# Reshaping an antibody against a MazG domain

The target is the putative catalytic core of a MazG NTP pyrophosphohydrolase from Nitrospira: MDANELSVVRGLINEAGRWHRESIAAHERGDDVGFNHAQEMFLRFGERINEMLGMTPPNWDEVVRLSEELSSATPKSL

The starting binder is an antibody Fv: VH: EVQLQQSGAELVKPGASVKLSCTSSGFTSTSKYVQWVKQRPEEGLEWIGRINTNNGNTKYDPKFQGKATITVDTSSNTAYLQLNSLTSEDTALYYCTRGKYYQLFVMHYWGQGTLVTVSA VL: DIQMTQSPASLSASVGETVTITCRASGNIGKFFSWFQQKQGKSPQLLVYSAYYLADGVPSRFSGSGSGTQYSLKINSLQPEDFGTYYCQHYSGDLPTFGGGTKLEIK

Co-folded model of the target and the binder:
């Protein structure tokens, strides 16, 4: 994977993380429409990550591992 | 590997309360939510509710409002299901479940189940 | 509330056959849909999530399909270890519900 492709994947991972956090926030406020939208967006960015990494079928454990690697200053919750 | 270890079987009388436990171990990454599922003998699965293990916020199926109380002790990685005012309708297997980090409510991991038997 | 109508309630099939189990949702649930297998005396196990993706370790003879309100689980080349009860589930919004189950018996 070249430097340009790695930069795109990093951006996708950041977007997936953002939508994941938004889905939690929407759930906590009782916003079903916002929750479903945020989960849909999370899935779209995650699917693109799997595609760019050549993972068929999708490997969500690898997406999580990469997210933790890129976000080393802020550990993911259990 | 992730494991959800549940407390042992309970034999209780009508009108009593019981508190079941679900302890998580072996994490690489899991969602913040623990969910509980009921299965009566020879019947299907019913969702009871879930708890956010970081802040303690809960959501319940209206059928279990007042019957079930879900709590968490984050220091021990343990979630609890309390069942109140037990009747024969509460005789069931009770499972805890968790998802992976990016899939909040998908039930990837299941405990072994705790049998609660309500008998006079 | 979105209800799941699962069919058939029971099914007998021979080893090597292909079977299909269906679920219908009373409202649009998109991709927020799972299939589970429960063998007698065991906890349910996730087979399919997001309508299409196989859980870890699930053989490729299993496949999920559908969208909107209609969903199917297909089992190709049925094996003896596939008998048990299958449940569908939606998790769209705050109140997930399960289908009534399909008991699969191998002849």
């Amino acid at each position: 994977m070249d430097a340009n492709e790695l930069s795109v994947v990093r951006g996708l991972i950041n977007e997936a993380g953002r939508w994941h956090r938004e889905s939690i926030a929407a759930h906590e406020r009782g916003d079903d429409v916002g929750f479903n939208h945020a989960q849909e967006m999370f899935l779209r960015f995650g699917e693109r990550i799997n595609e760019m990494l050549g993972m068929t079928p999708p490997n969500w454990d690898e997406v999580v591992r990469l997210s933790e690697e890129l976000s080393s200053a802020t550990p993911k919750s259990l | 590997e992730v494991q959800l270890q549940q407390s042992g079987a309970e034999l209780v009388k009508p009108g009593a309360s019981v508190k079941l436990s679900c302890t998580s171990s072996g994490f690489t990454s899991t969602s913040k939510y623990v969910q509980w599922v009921k299965q009566r003998p020879e019947e299907g699965l019913e969702w009871i509710g879930r708890i956010n293990t970081n802040n303690g916020n809960t959501k319940y199926d209206p059928k279990f409002q007042g019957k079930a109380t879900i709590t968490v002790d984050t220091s021990s990685n343990t979630a609890y299901l309390q069942l109140n005012s037990l009747t024969s309708e509460d005789t069931a297997l009770y499972y805890c479940t968790r998802g992976k980090y990016y899939q909040l409510f998908v039930m990837h991991y299941w405990g072994q189940g705790t049998l609660v038997t309500v008998s006079a | 509330d979105i209800q799941m109508t699962q069919s058939p309630a029971s099914l007998s099939a021979s080893v090597g056959e292909t079977v299909t189990i269906t679920c219908r949702a009373s409202g649009n649930i998109g991709k927020f849909f799972s299939w589970f297998q429960q063998k007698q005396g065991k906890s349910p196990q996730l087979l399919v999530y997001s309508a299409y993706y196989l859980a870890d370790g699930v053989p490729s003879r299993f496949s999920g399909s559908g969208s909107g309100t209609q969903y199917s689980l297909k089992i190709n080349s049925l094996q003896p270890e596939d008998f048990g009860t299958y449940y569908c589930q939606h998790y769209s919004g705050d109140l997930p519900t399960f289908g009534g189950g399909t008991k699969l018996e191998i002849k």

Numbering is sequential along each chain. Antibody residues are marked heavy or light, and unmarked residues belong to the target. All structures and outcomes here are predictions, with no affinity measurements behind them.

The site is mostly helical. The heavy chain starts against H20, I24, H27, E28 and F35 and reaches F42, D61 and V64, while the light chain meets N36, Q39, E47 and P58. Each mutant is made from the current lead and compared with it.

## Heavy R50E and light S92T

What happens with heavy R50E in CDR-H2 and light S92T in CDR-L3? The pair is expected to enhance affinity and becomes the current lead. Where arginine rested against H27, glutamate forms a hydrogen bond, and an acid plausibly suits this histidine better. The threonine gives up serine's hydrogen bond to N36 and only grazes F35 and N36. Neither change can be credited alone.

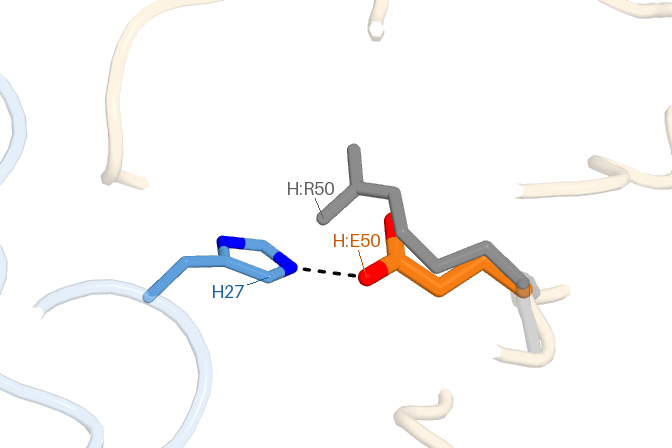
Heavy R50E beside H27, with the old side chain gray, the new one orange and target residues blue. Here and below, any dashes link polar atoms that lie close in one sampled model; the text counts only contacts that most of the models share.

## Heavy E50R, heavy Q103Y and light T92S

Suppose heavy E50R and light T92S undo those changes while heavy Q103Y enters CDR-H3? This mutant comes out far behind in the prediction. Heavy position 50 loses its hydrogen bond to H27, and the tyrosine lies against W60, as glutamine did. The reversals may explain part of the loss, but the tyrosine's share is unknown.

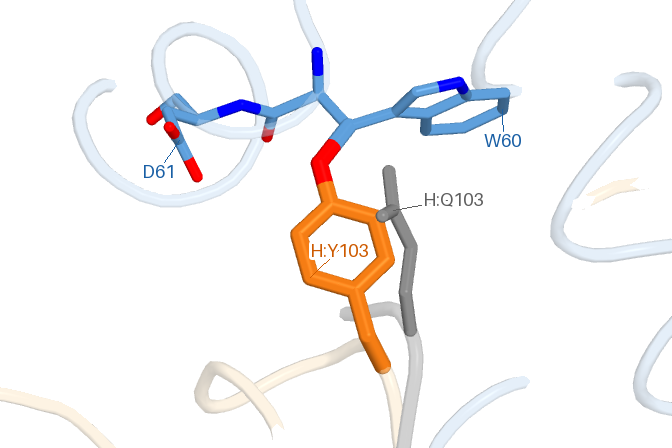
Heavy Q103Y with target W60 and D61.

## Heavy Y33N

How does heavy Y33N, in CDR-H1, fare? It is expected to reduce affinity sharply. The tyrosine leans on H27 and hydrogen-bonds to E28, and asparagine is probably too short to do both. The mutant cannot be placed reliably on the target, so its contacts are unknown.

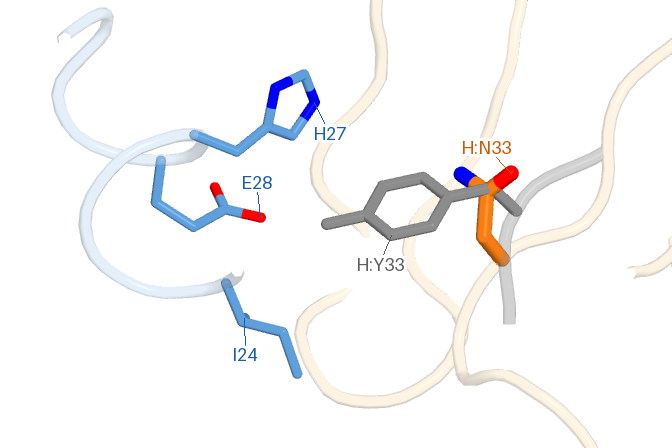
Heavy Y33N with target I24, H27 and E28.

## Heavy Y101H, light F32M and light Y53K

What about heavy Y101H, light F32M and light Y53K, spread over CDR-H3, CDR-L1 and CDR-L2? The prediction puts them far behind, with no trustworthy binding arrangement. In the current lead, heavy Y101 meets H20, light F32 covers Q39 and E40, and light Y53 touches P58 and hydrogen-bonds to E47. Replacing all three may remove too much packing, though no single culprit emerges.

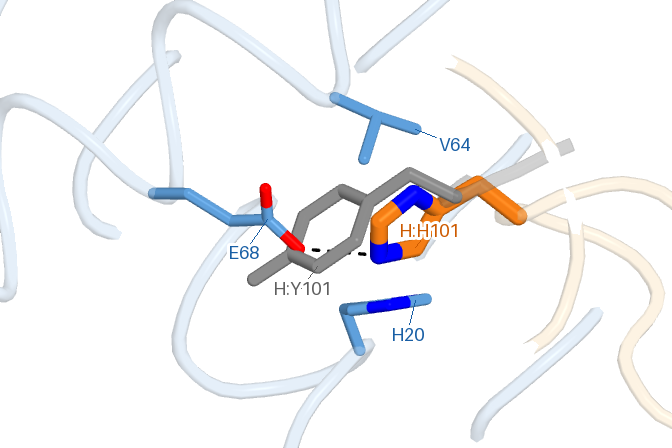
Heavy Y101H with target H20, V64 and E68.

## Light Y53F

What if light Y53F removes just a hydroxyl? The mutant comes out behind in the prediction. The ring still sits on P58, but the hydrogen bond to E47 goes, as does the salt bridge from light K31 to E47. This suggests that the acid is best met by a hydrogen-bond donor.

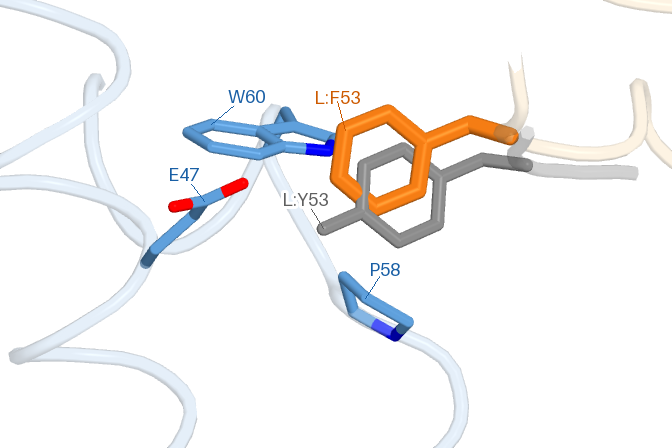
Light Y53F with target E47, P58 and W60.

## Heavy L104H and light G93K

Where do heavy L104H in CDR-H3 and light G93K in CDR-L3 take the design? They are expected to reduce affinity greatly, and no dependable structure emerges. The leucine had nestled against H20 and I24, while the glycine's backbone hydrogen-bonded to N36. A polar ring may suit I24 poorly, or lysine may crowd the light loop.

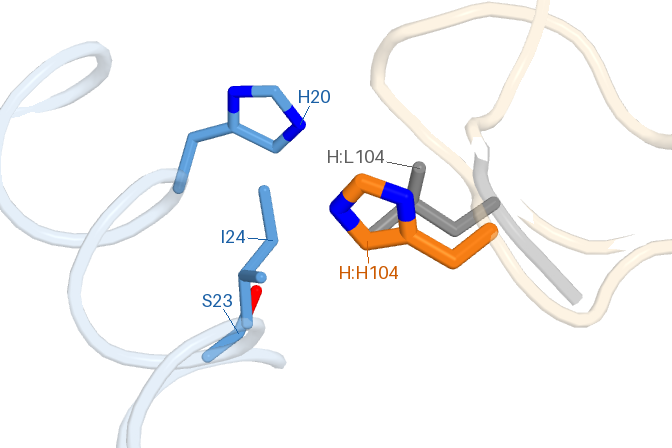
Heavy L104H with target H20, S23 and I24.

## Light F32L

How does the ring-to-branch swap light F32L compare? It comes out ahead in the prediction and is carried forward. Phenylalanine lay against Q39 and E40, whereas leucine meets N36 and Q39. The smaller hydrophobic side chain may fit this stretch of helix more comfortably.

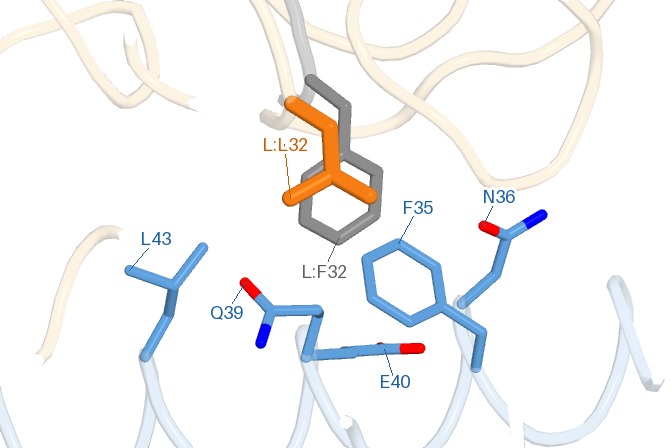
Light F32L with target F35, N36, Q39, E40 and L43.

## Heavy Y102S

What follows from heavy Y102S in CDR-H3? It is expected to enhance affinity and joins the current lead. Tyrosine touched H20, F42 and V64. Serine sits against W60, D61 and V64, hydrogen-bonding to D61 through both side chain and backbone, while heavy Y101 moves from H20 to V64 and E68. A small polar residue seems to let the loop approach D61 closely enough to repay the lost ring.

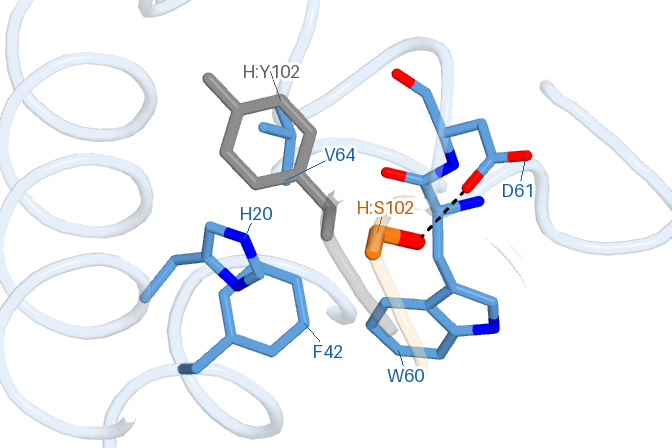
Heavy Y102S with target H20, F42, W60, D61 and V64.

## Heavy L104Y

What does heavy L104Y do? Predicted affinity stays about the same, so the current lead keeps leucine. Tyrosine retains the contact with I24 but not H20. Heavy Y101 returns to H20 and heavy N55 bonds to E28, while heavy S102 loses part of its hydrogen bonding to D61. Gains and losses may cancel.

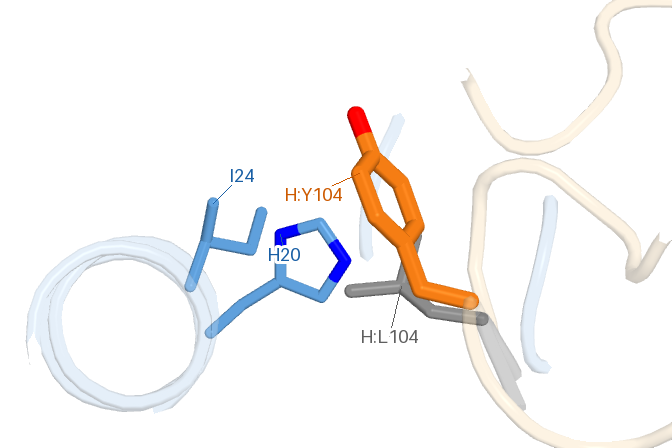
Heavy L104Y with target H20 and I24.

## Heavy L104M and light G93R

And heavy L104M together with light G93R? The pair falls behind in the prediction. Methionine keeps only I24, and arginine trades glycine's backbone hydrogen bond to N36 for contact with H27, D32 and F35. Since tyrosine at heavy 104 lost similar contacts at no clear cost, suspicion leans toward the arginine, though it is not tested alone.

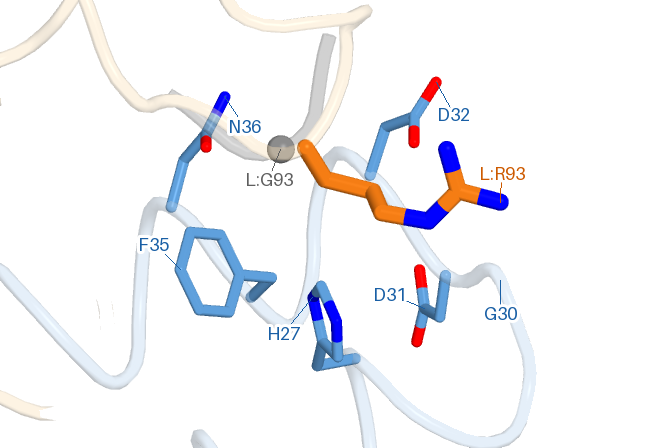
Light G93R with target H27, D32, F35 and N36.

## Heavy Y33F and light S50R

What comes of heavy Y33F with light S50R in CDR-L2? The prediction is roughly level, and neither is kept. Phenylalanine loses the hydrogen bond to E28 but lies against I24, H27 and E28. Arginine keeps serine's contact with L43, reaches W60 and hydrogen-bonds to Q39. The antibody also shifts on the target, so this does not prove the hydroxyl dispensable.

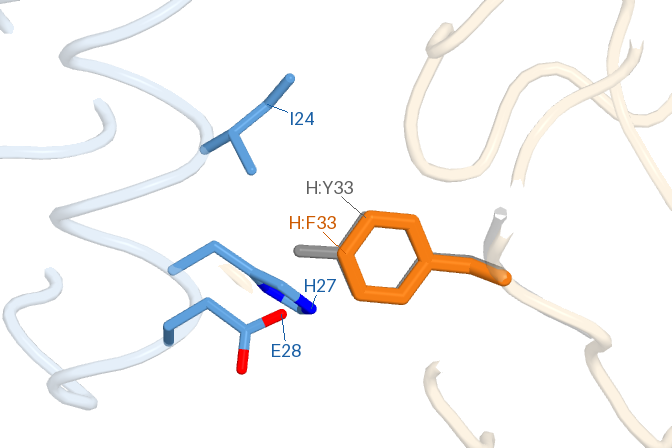
Heavy Y33F with target I24, H27 and E28, the old binder laid onto the new pose.

## Heavy N52S

Does heavy N52S, in CDR-H2, make a difference? It is expected to leave affinity about unchanged, and the current lead stands. Asparagine hydrogen-bonds to E28, which serine scarcely reaches. That bond may matter little because E28 has other partners, including heavy Y33.

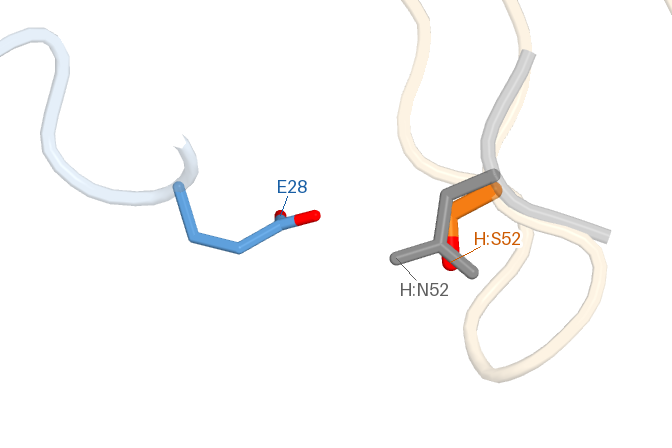
Heavy N52S with target E28.

## Heavy F105L, light S50N and light Y91H

How do heavy F105L in CDR-H3, light S50N in CDR-L2 and light Y91H in CDR-L3 add up? They finish about even in the prediction and are set aside. Each does much as its predecessor did: leucine meets H27 and F35, asparagine meets L43, and histidine brushes F35. Elsewhere, a new salt bridge from heavy K59 to D32 may offset hydrogen bonding lost between heavy S102 and D61.

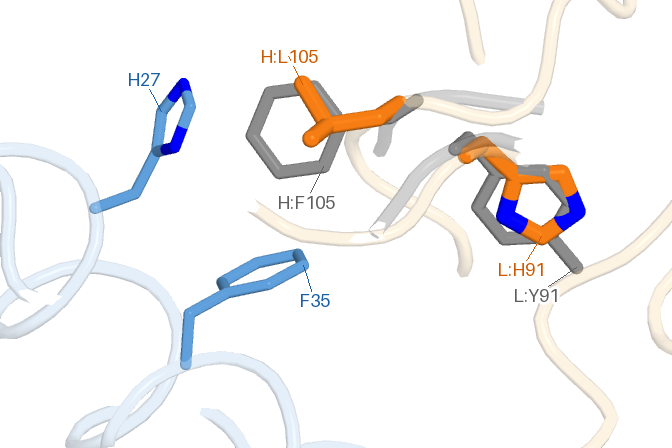
Heavy F105L and light Y91H with target H27 and F35.

## Heavy Q103N

What happens when heavy Q103N shortens a side chain by one carbon? It is expected to reduce affinity by a wide margin. Glutamine rested on W60, but the antibody now binds in a different arrangement, with asparagine hydrogen-bonding to E47 and, through its backbone, to R44. Those bonds apparently cannot make up for leaving the earlier fit.

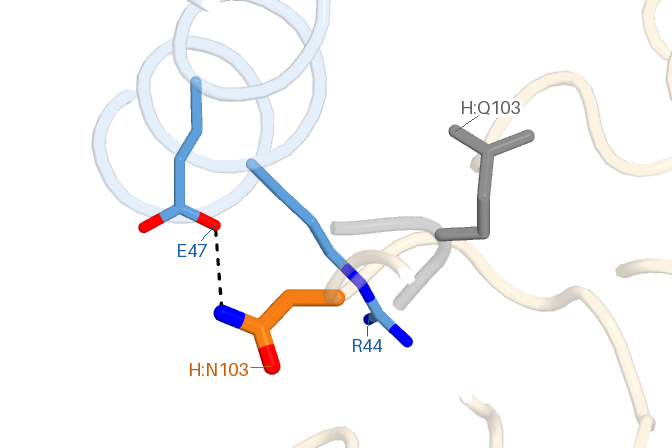
Heavy Q103N with target R44 and E47, the old binder laid onto the new pose.

## Light G93H

What does light G93H do on its own? The prediction places it behind. Histidine touches D32, but the backbone hydrogen bond to N36 disappears, as it did with arginine. Glycine may permit a backbone shape or close approach that bulky residues prevent, which would also fit the lysine mutant.

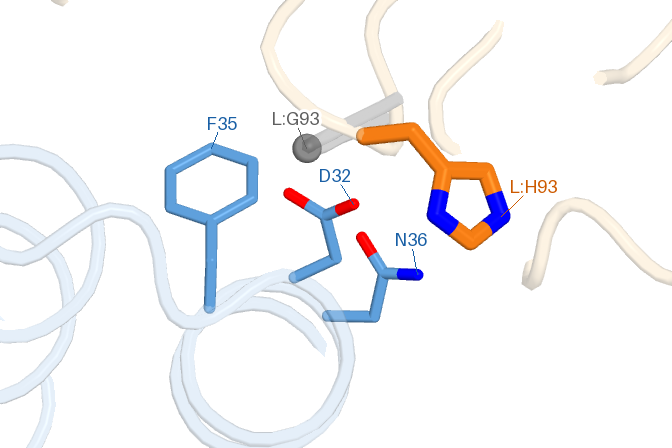
Light G93H with target D32, F35 and N36.

## Heavy Y101V, L104Y and F105L

What if CDR-H3 takes heavy Y101V, heavy L104Y and heavy F105L at once? The mutant comes out ahead in the prediction and becomes the current lead. Valine gives up E68 but keeps V64, and its backbone hydrogen-bonds to H20 and D61. Heavy Y104 extends leucine's packing on H20 and I24 to S23 and F35, and hydrogen-bonds to S23, Q39 and the backbone of S23 and I24. Heavy L105 still covers H27 and F35.

Heavy L104Y alone made little difference, so smaller neighbours may give its ring room to settle. The gain belongs to the combination.

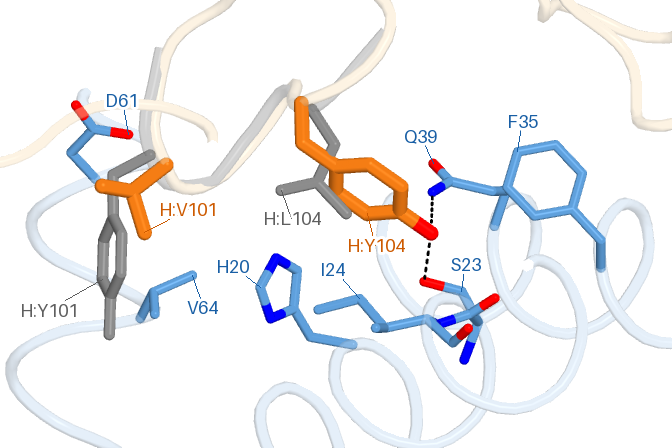
Heavy L104Y and heavy Y101V with target H20, S23, I24, F35, Q39, D61 and V64.

## Heavy Y33Q

Where does heavy Y33Q land? It is expected to reduce affinity. Glutamine preserves the hydrogen bond to E28 but loses the ring's packing against H27 and E28, and heavy K59 also lets go of H27. Taken with the asparagine and phenylalanine mutants, this suggests that the ring matters more than the hydrogen bond.

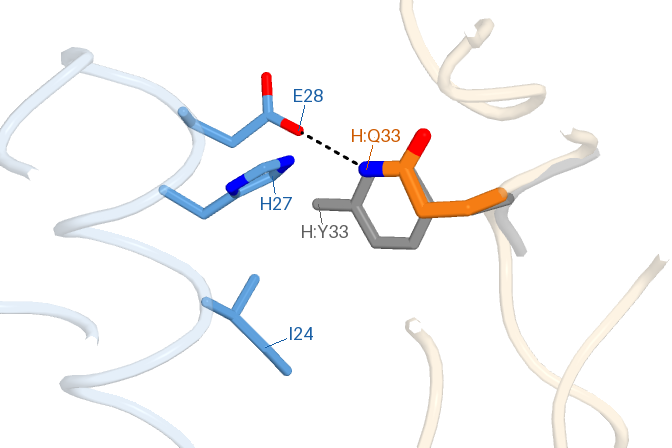
Heavy Y33Q with target I24, H27 and E28.

## Heavy Q103R and Y104Q

What is the effect of heavy Q103R with heavy Y104Q? The pair comes out behind in the prediction. Arginine, like the glutamine it replaces, only skims the surface around F42 and L43. Heavy Q104 keeps I24 but none of tyrosine's other contacts, and the loop's backbone loses its hydrogen bonds to H20. The missing ring is a plausible cause, although arginine may contribute.

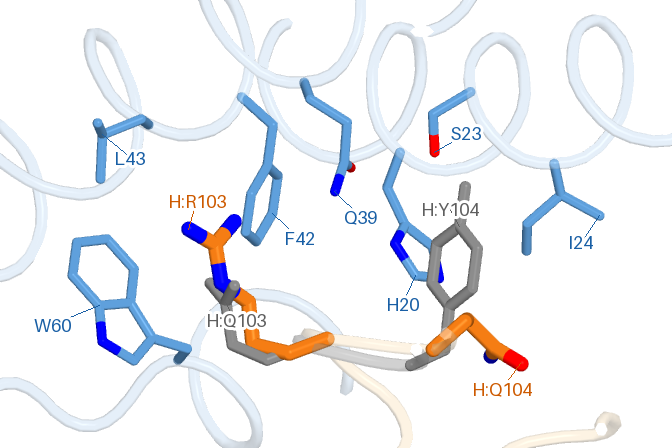
Heavy Y104Q and heavy Q103R with target H20, S23, I24, Q39, F42, L43 and W60.

## What this target wants

The best design carries heavy R50E, Y101V, Y102S, L104Y and F105L with light F32L and S92T, and comes out far ahead of the start in the prediction, with a confidently modelled interface.

Its sequence is: VH: EVQLQQSGAELVKPGASVKLSCTSSGFTSTSKYVQWVKQRPEEGLEWIGEINTNNGNTKYDPKFQGKATITVDTSSNTAYLQLNSLTSEDTALYYCTRGKVSQYLVMHYWGQGTLVTVSA VL: DIQMTQSPASLSASVGETVTITCRASGNIGKLFSWFQQKQGKSPQLLVYSAYYLADGVPSRFSGSGSGTQYSLKINSLQPEDFGTYYCQHYTGDLPTFGGGTKLEIK

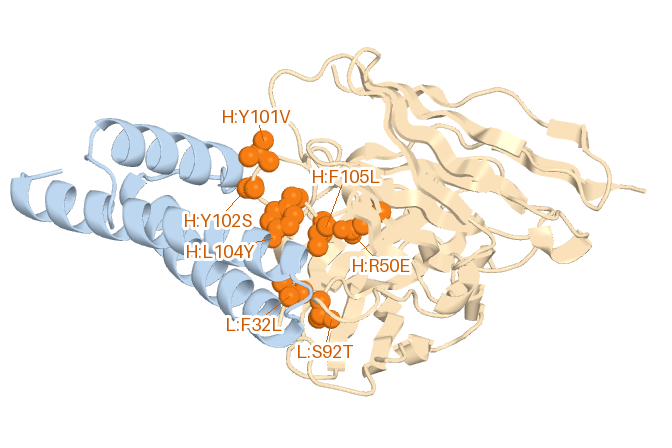
The final complex, with the target pale blue, the binder pale orange and side chains that differ from the start as orange spheres.

Around H27 and E28, the predictions favor an aromatic ring at heavy 33, along with glutamate at heavy 50, whose benefit is seen only together with light T92. In CDR-H3 they favor a small hydrogen-bonding serine at heavy 102 against D61. They also favor tyrosine at heavy 104 among H20, S23, I24 and F35, when it is accompanied by the compact hydrophobic heavy V101 and heavy L105.

On the light chain, they favor leucine at 32 against N36 and Q39, tyrosine at 53 to donate a hydrogen bond to E47, and glycine at 93 for its backbone bond to N36.

Heavy 52 appears to tolerate serine. The predictions argue against amides at heavy 33, shortening heavy Q103, removing the hydroxyl of light Y53 and adding bulk at light 93.